Antibody Fv designs against a terminase small subunit

The starting design is an antibody Fv modelled against the terminase small subunit from Streptomycetaceae, or possibly one domain of it. All structures and binding outcomes here are computed, and none has been measured.

Target sequence: MNVDPTEKDPSKIRAALVALYETELDLEPTDLALIDIAAPMLARAAQLDAVVKREGQMIPGGNRAGMMVLHPGIAQAQTNRASAAGHLAKIRGEGEGPKRGHNARDAVGARWGNRV

Starting design: VH: QVQLTESGPGLVAPSQSLSITCTVSGFIHGGYPIHWVRQPPGKGLEWLVVITSSEQPNYNSALKSRLSISKDNSKSQVFLKMNSLQTDDTAMYYCARGFANSYWGQGTTLTVSS VL: DIELTQSPATLSVTPGDSVSLSCRASQSGHPFGHWYQQKSHESPRLLIKYWYSNDSGIPSRFSGSGSGTDFTLSINSVETEDFGMYFCQQHQIGKMTFGGGTKLEIK

The two are predicted to dock like this:
């Protein structure tokens, strides 16, 4: 099952996310909770993209008659995608600050704490 | 302080086998996927294989018949074997850890030449 | 199988310029894409997770955007340390794929 960026059903998005992660990870309940948060955000981004496609990137608005503004759905879709990405980035919840993989001082952090 | 270090033979004749090792310092109890990725000189990155936290590998389908991967958690090591080497297998071989490859080794060069 | 096409192949800029690098996927694997930087004679470095999320310690001048099959890495005000290769990567079930790379070089 592939993840479809136009998919608007959160349950289908969730299933696709789980199917892909399971090819590389044994998902834990905390990972599934992150997926359950991200899937509706991705669905909303797809819904907003569809609205923008239907209405156009520039729409009437602003303080003056005839003024055109960028469709607010563009920024809203991006916010949802970025928020979903932020939750998914926590899978295997490392809890680290700045990356320390090639900087030995901080490698002990959340990666050690995620052992099963 | 997670570090990955690749080690391998350097130079191998065609038709022989590659065996390379990724040593992870810092500690692995099998909770993170390990990938092998190669890069021919002057070219891009090619994913080879991942071994998962459950130790089930997923191989690049084009290379699957020639690859095998295993790990020894007590030594914090992952082993890649590639059979039937040809000159176009000449590349830098990297190991990387994490779903989004957050940690990379420095790589080990393999040259396949008569 | 997903194929990733990066464009342009080479991008020549002056430090201080803002640039956009493109990654196009042949089919959807969203959101499982990532961006990497590789400087000469170095290993790849993860920049962006899941197309949009900067990895820990990555400066805010780097950002990811896009949707569907078209994704962009933006670098606002390129610094001299940013020159090098940039690769996108995408997961799909049972495999992953790298793009061919974009070389960012000094003009």
């Amino acid at each position: 099952m592939n993840v479809d960026p136009t998919e608007k059903d959160p349950s289908k998005i969730r299933a696709a996310l789980v199917a892909l992660y399971e090819t590389e990870l044994d998902l834990e309940p905390t990972d599934l909770a992150l997926i359950d948060i991200a899937a509706p955000m991705l669905a909303r981004a797809a819904q907003l993209d569809a609205v923008v496609k239907r209405e156009g990137q520039m729409i009437p608005g602003g303080n003056r008659a005839g003024m055109m503004v960028l469709h607010p759905g563009i920024a809203q879709a991006q916010t949802n995608r970025a928020s979903a990405a932020g939750h998914l980035a926590k899978i295997r919840g490392e809890g680290e600050g700045p990356k320390r993989g090639h900087n030995a001082r901080d490698a002990v952090g959340a990666r050690w704490g995620n052992r099963v | 302080q997670v570090q990955l270090t690749e080690s391998g033979p350097g130079l191998v004749a065609p038709s022989q086998s590659l065996s390379i090792t990724c040593t992870v310092s810092g500690f692995i109890h099998g909770g993170y996927p390990i990938h092998w990725v190669r890069q021919p000189p002057g070219k891009g990155l090619e994913w080879l294989v991942v071994i998962t936290s459950s130790e089930q590998p997923n191989y690049n389908s084009a290379l699957k018949s020639r690859l095998s991967i295993s790990k020894d958690n007590s030594k914090s090591q992952v082993f890649l074997k590639m059979n039937s080497l040809q000159t176009d297998d000449t590349a830098m071989y990297y190991c990387a850890r994490g779903f989004a490859n957050s940690y990379w080794g420095q790589g080990t060069t393999l040259t396949v030449s008569s | 199988d997903i194929e990733l096409t990066q464009s342009p192949a080479t991008l020549s800029v002056t430090p201080g310029d803002s640039v956009s690098l493109s990654c196009r996927a042949s089919q959807s694997g969203h959101p499982f894409g990532h961006w990497y930087q590789q400087k000469s004679h170095e290993s790849p470095r993860l920049l962006i997770k899941y197309w949009y999320s900067n990895d820990s310690g990555i400066p805010s001048r780097f950002s990811g955007s896009g949707s569907g099959t078209d994704f962009t890495l933006s670098i606002n005000s390129v610094e001299t340390e940013d020159f090098g290769m940039y690769f996108c990567q995408q997961h799909q079930i049972g495999k992953m794929t790298f793009g061919g790379g974009t070389k960012l070089e000094i003009k």

Numbering is sequential along each chain, rather than by an antibody scheme. The light chain lies across the target's helices: its P31 and F32 meet a hydrophobic patch around target L17, while its Y50 and Y52 cover the helical face from target Q78 to A89. Heavy-chain F99 rests against target L20, Y21, E24 and L25, and CDR-H1 and CDR-H2 meet the target's E24–D26 stretch.

1. The candidate combines heavy-chain S54R with light-chain G29H/Y50F. The serine grazes target D26, the glycine has no lasting contact, and the tyrosine hydrogen-bonds to target Y21 while lying against Y21, A85, L88 and A89. Predicted affinity probably falls, and the start remains the running best. The arginine forms a salt bridge with target D26 and the histidine brushes N2, but the phenylalanine loses Y21 as the pose shifts. Losing the hydroxyl may outweigh the new charge pair.

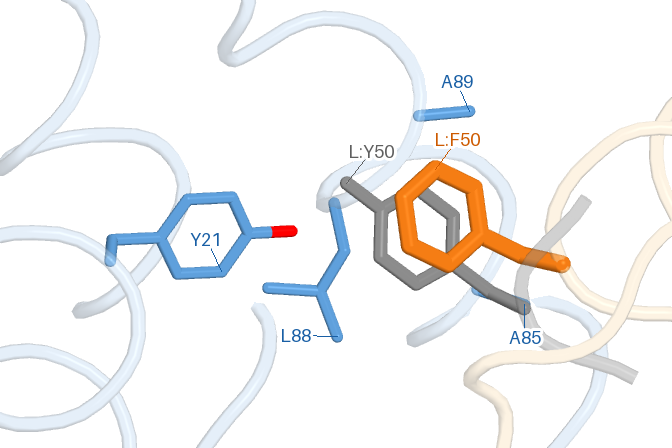
Light-chain Y50F beside target Y21, A85, L88 and A89, with the old side chain gray, the new one orange and target residues blue. Here and below, any dashes link polar atoms that lie close in one sampled model; the description keeps to bonds found in a majority of the models.

2. Heavy-chain G31E/T52S changes a CDR-H1 glycine whose backbone hydrogen-bonds to target R92 and a CDR-H2 threonine resting on target E24. The modelled interface improves, making this the running best. In a shifted pose, the glutamate lies against target K99, the serine keeps the E24 contact, and heavy-chain V50 joins it there. An acid may suit the lysine's surroundings, or the smaller serine may let target E24 settle in; the effects are not separated.

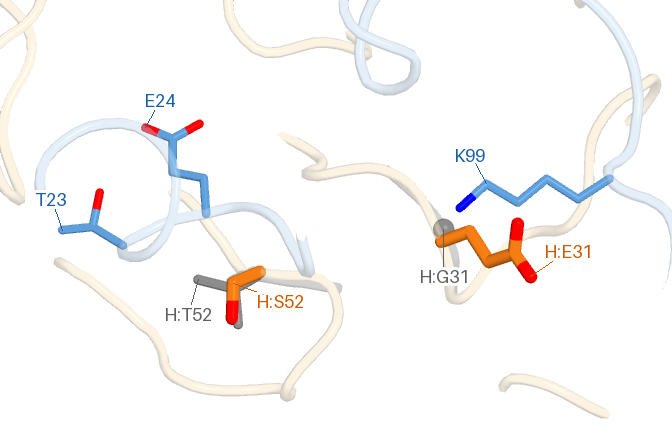
Heavy-chain G31E/T52S with target T23, E24 and K99.

3. Heavy-chain P33R/R97K replaces the CDR-H1 proline against target E24 and L25 and the CDR-H3 arginine bonded to the backbone of target G95. Predicted affinity falls sharply. No reliable pose emerges, so there are no new contacts to explain why.

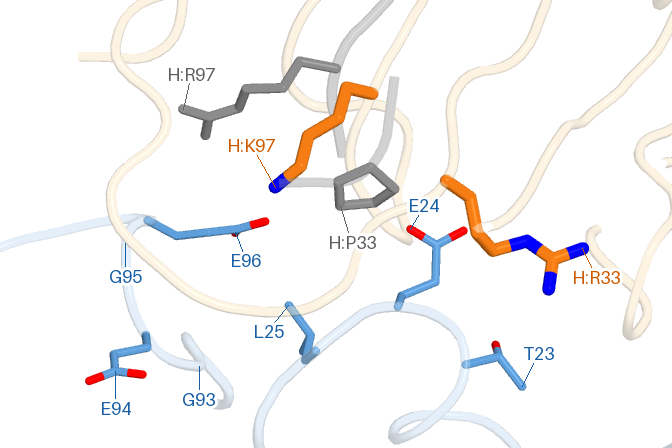
Heavy-chain P33R/R97K with target E24, L25 and G93–E96.

4. Heavy-chain P33T comes with light-chain S28A, altering the same proline and a CDR-L1 serine that touches target P5. The predicted effect is strongly negative. The Fv cannot be placed with confidence. This candidate and the previous one both remove the proline, suggesting that its ring helps shape CDR-H1, though neither isolates it.

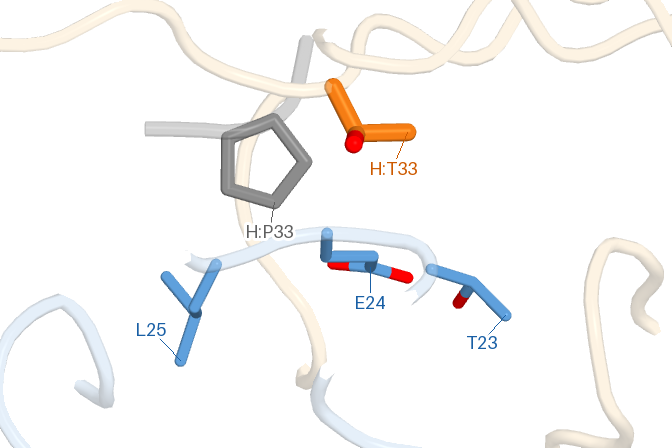
Heavy-chain P33T near target T23, E24 and L25.

5. Heavy-chain R97S joins light-chain Y50W/H91T. The arginine bonds to the target's G95 backbone, the tyrosine to its Y21, and the CDR-L3 histidine to its N2 and E24. The set is predicted to be very harmful. The pose is uncertain, perhaps because polar anchors in separate loops are disturbed together.

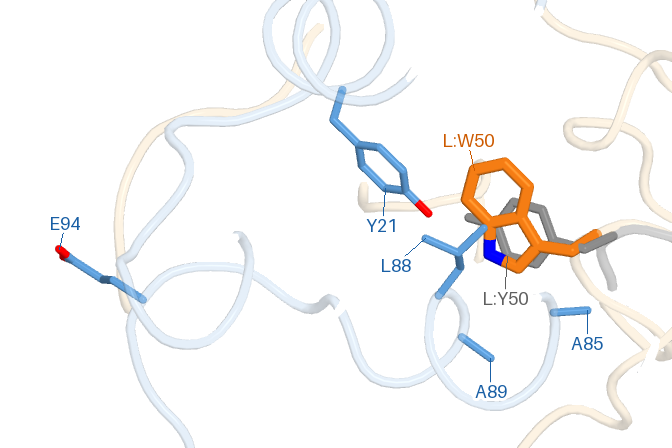
Light-chain Y50W near target Y21, A85, L88 and A89.

6. Heavy-chain S54N accompanies light-chain H30G/S53N. The heavy-chain serine skims target D26, the histidine rests on target P5 and pairs backbones with V3, and the light-chain serine touches target A85. The modelled interface deteriorates. The replacements make faint contact at most, and light-chain Y50 and Y52 lose some packing, although light-chain F32 gains target V3 and L88. Glycine may leave CDR-L1 too loose to hold the target's N-terminal segment.

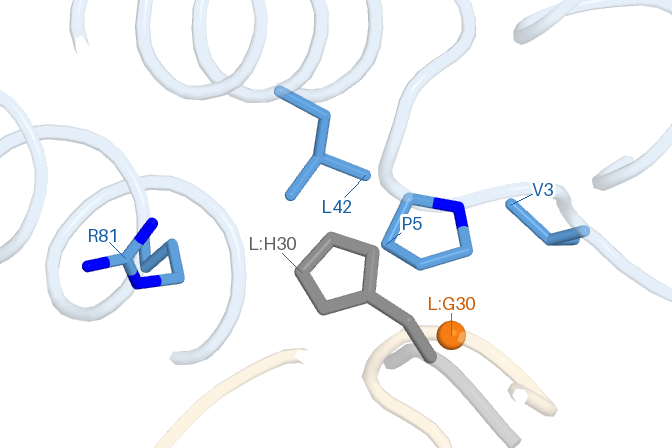
Light-chain H30G with target V3, P5, L42 and R81.

7. Heavy-chain E31Q/G98F changes the glutamate against target K99 and a CDR-H3 glycine grazing target G93 and E94. Predicted affinity falls. The glutamine only brushes the target and the phenylalanine finds no steady partner. Despite new contacts elsewhere, heavy-chain P33 loses target L25 and heavy-chain V50 loses target E24. Either the lost charge or the added bulk could be moving the heavy chain.

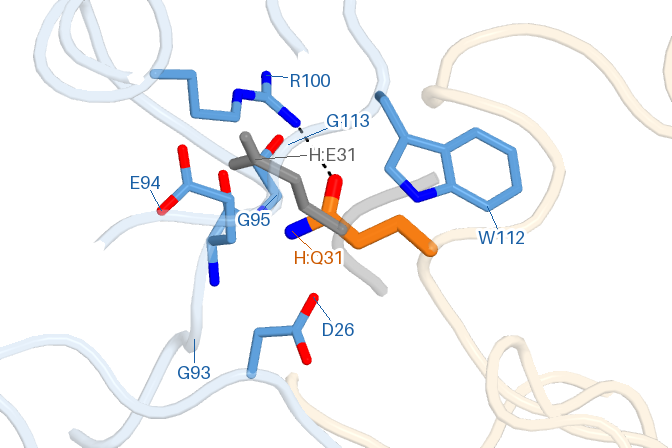
Heavy-chain E31Q with target D26, G93–G95 and W112.

8. Heavy-chain Y32G/G98T alters that glycine again, along with a CDR-H1 tyrosine that lies on target G93 and bonds to the G97 backbone. The modelled interface deteriorates badly. The new glycine makes no lasting contact, the threonine grazes target E24, and heavy-chain H35, V50 and S52 all lose that glutamate. Both replacements of heavy-chain G98 accompany losses at target E24, hinting that a side chain fits poorly there.

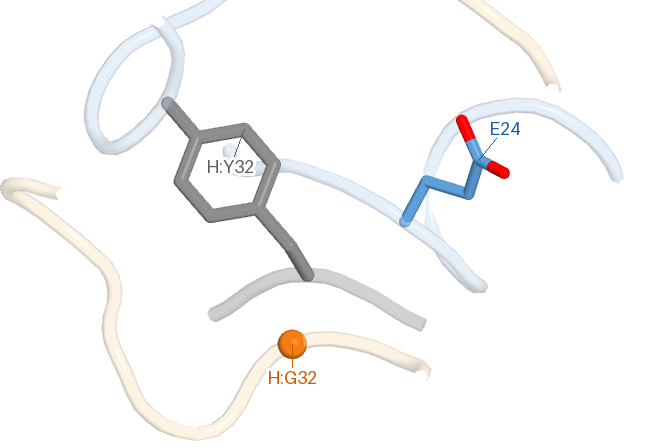
Heavy-chain Y32G near target E24, with the old binder laid onto the new pose.

9. Heavy-chain S52K is combined with light-chain F32W/G94A. The serine touches target E24, the phenylalanine covers target L17, L20 and Y21, and the CDR-L3 glycine skims target T23. Predicted affinity falls steeply. Yet the lysine forms a salt bridge with target D26, and the alanine's backbone bonds to T23. The tryptophan keeps target L17 but trades L20 and Y21 for L42, A84, A85 and L88. The larger residues may force a poorer pose, though the contacts do not clearly explain so large a loss.

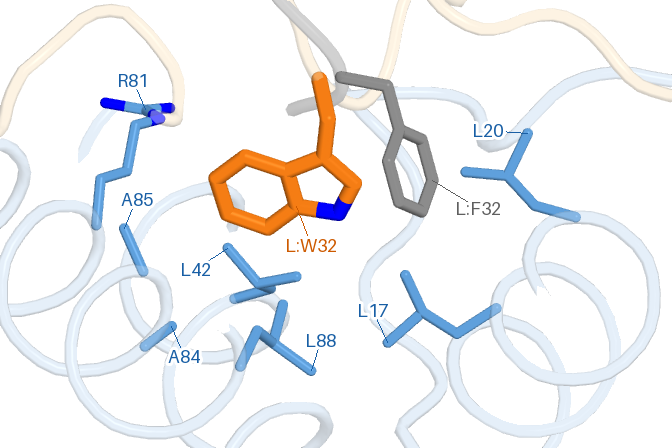
Light-chain F32W among target L17, L20, L42, A85 and L88.

10. Light-chain G29R/Y50M replaces a CDR-L1 glycine grazing target N2 and the CDR-L2 tyrosine bonded to target Y21. The predicted effect is strongly negative. The arginine merely skims target N2–P5, and light-chain S28 and H30 lose target P5. Methionine keeps target A85 and L88 but not Y21 or A89, suggesting that hydrophobic bulk alone cannot stand in for this tyrosine.

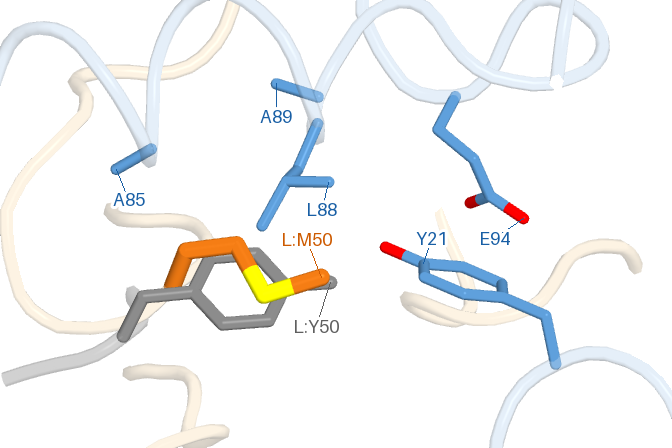
Light-chain Y50M with target Y21, A85, L88, A89 and E94.

11. Heavy-chain Y32Q/S53T comes with light-chain F32M. The tyrosine meets target G93 and G97, the serine bonds to the backbones of target E24 and D26, and the phenylalanine covers target L17, L20 and Y21. Predicted affinity rises, and this candidate becomes the running best. The glutamine hydrogen-bonds to target E96 and the R92 backbone. The threonine keeps the serine's bonds while adding contact with target L25 and another bond to D26, and the methionine retains target L20 and Y21. A flexible amide plausibly suits the polar loop, and an extra methyl the leucine, but no replacement can be credited alone.

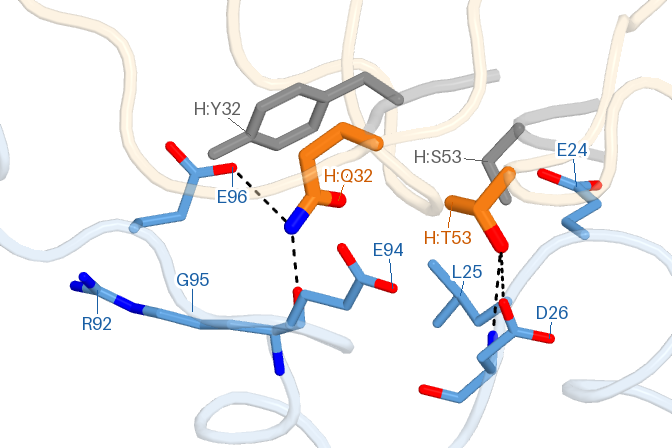
Heavy-chain Y32Q/S53T with target E24–D26, R92 and E96.

12. Heavy-chain P33I/V50P changes the proline against target E24 and L25 and the CDR-H2 valine against E24. The pair is predicted to be very harmful. Isoleucine keeps the old contacts, but the new proline leaves the target, and heavy-chain S52 and T53 lose contacts at target E24 and L25. Proline, lacking a backbone NH, may distort the strand that positions CDR-H2.

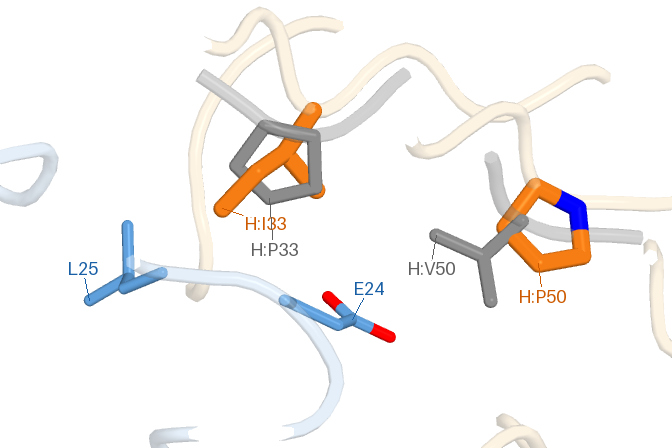
Heavy-chain P33I/V50P beside target E24 and L25.

13. Heavy-chain F99D with light-chain Y50M replaces aromatics that both touch target Y21, the phenylalanine also covering E24 and L25. Predicted affinity falls far below that of the running best. No dependable pose results. Removing both rings and placing an acid near target E24 are plausible causes.

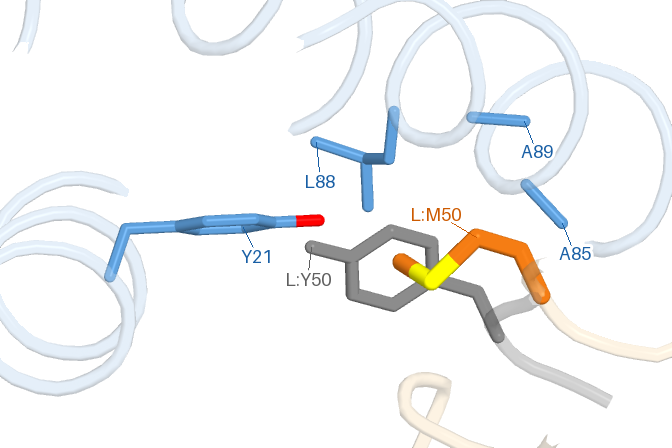
Light-chain Y50M beside target Y21, A85, L88 and A89.

14. Heavy-chain S52L and light-chain Y50S change the serine on target E24 and the tyrosine bridging target Y21 and the A85–A89 face. A large negative effect is predicted. The placement is unresolved, but serine is probably too short to span that surface, and leucine may crowd the glutamate.

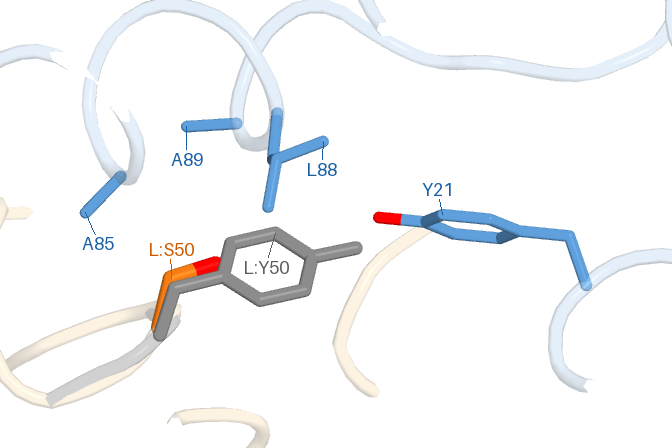
Light-chain Y50S laid onto the earlier design's pose, with target Y21, A85, L88 and A89.

15. Light-chain G29R/Y52D alters the glycine near target N2 and the CDR-L2 tyrosine lying along target Q78, R81, A82 and A85. This is predicted to be severely harmful. There is no trustworthy pose to inspect. Aspartate could in principle pair with target R81, but probably cannot replace the ring's broad cover.

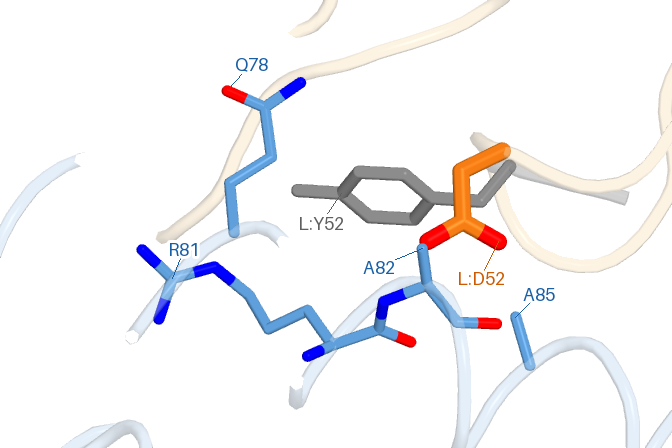
Light-chain Y52D laid onto the earlier design's pose, with target Q78, R81, A82 and A85.

16. Heavy-chain Q32L/Y103G joins light-chain Y52S. The glutamine bonds to target R92 and E96, the heavy-chain tyrosine brushes target E96, and the light-chain tyrosine covers the target's Q78–A85 face. Predicted affinity falls sharply. No convincing arrangement is found. Leucine cannot make the amide's bonds and serine offers little packing surface, so either could contribute.

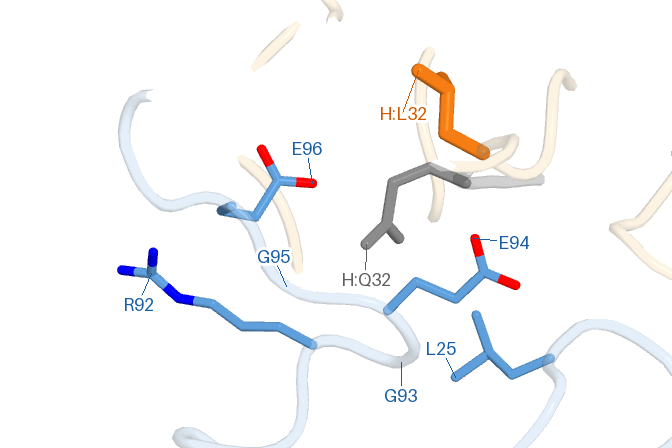
Heavy-chain Q32L laid onto the earlier design's pose, with target L25 and R92–E96.

17. Heavy-chain Q32Y restores the original tyrosine in place of the glutamine bonded to target R92 and E96, while light-chain I93S changes a CDR-L3 isoleucine against target M1, A19, L20 and T23. The modelled interface deteriorates greatly. The tyrosine only grazes target R92 and G93, and the serine bonds to the target's M1 backbone. That bond probably cannot repay the lost hydrophobic packing and loop bonds.

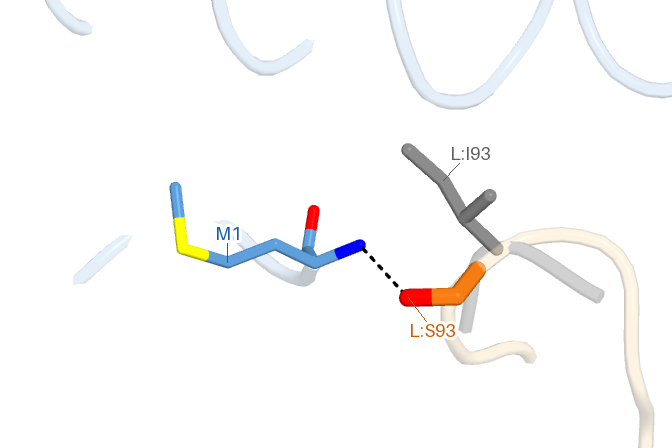
Light-chain I93S near target M1, with the old binder laid onto the new pose.

The overall best is candidate 11, carrying heavy-chain G31E/Y32Q/T52S/S53T and light-chain F32M. Its interface is confidently modelled, and its predicted affinity is far above that of the start.

Final design: VH: QVQLTESGPGLVAPSQSLSITCTVSGFIHGEQPIHWVRQPPGKGLEWLVVISTSEQPNYNSALKSRLSISKDNSKSQVFLKMNSLQTDDTAMYYCARGFANSYWGQGTTLTVSS VL: DIELTQSPATLSVTPGDSVSLSCRASQSGHPMGHWYQQKSHESPRLLIKYWYSNDSGIPSRFSGSGSGTDFTLSINSVETEDFGMYFCQQHQIGKMTFGGGTKLEIK

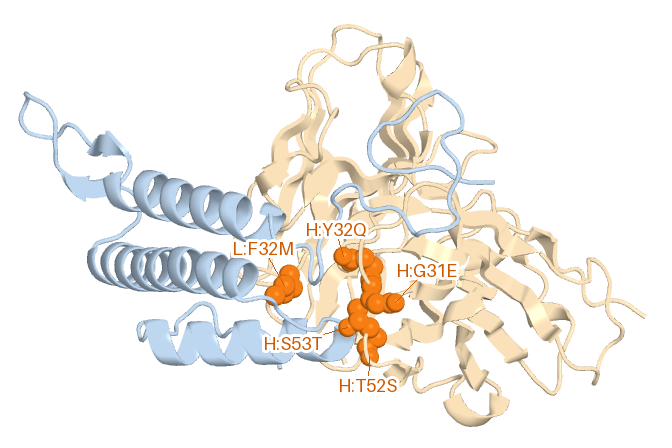
The whole final complex, with the target pale blue, the binder pale orange and side chains that differ from the start as orange spheres.

The predictions favor aromatic and hydrophobic cover over the target's helices, although every replacement is seen only in combination. Light-chain Y50 supplies both a ring and a hydroxyl at target Y21, and no candidate replacing it is kept. Light-chain Y52 covers the target's Q78–A85 face, while light-chain M32 and I93 and heavy-chain F99 cover target A19–L25.

Around target E24–D26, they favor compact residues and hydrogen bonding: heavy-chain P33, H35, V50, S52 and T53, with heavy-chain G98 left small. At the target's R92–E96 loop, they favor the amide of heavy-chain Q32. They argue against enlarging heavy-chain position 52, putting proline at heavy-chain position 50 or tryptophan at light-chain position 32, stripping away light-chain H30, and accepting a salt bridge to target D26 at the cost of established packing.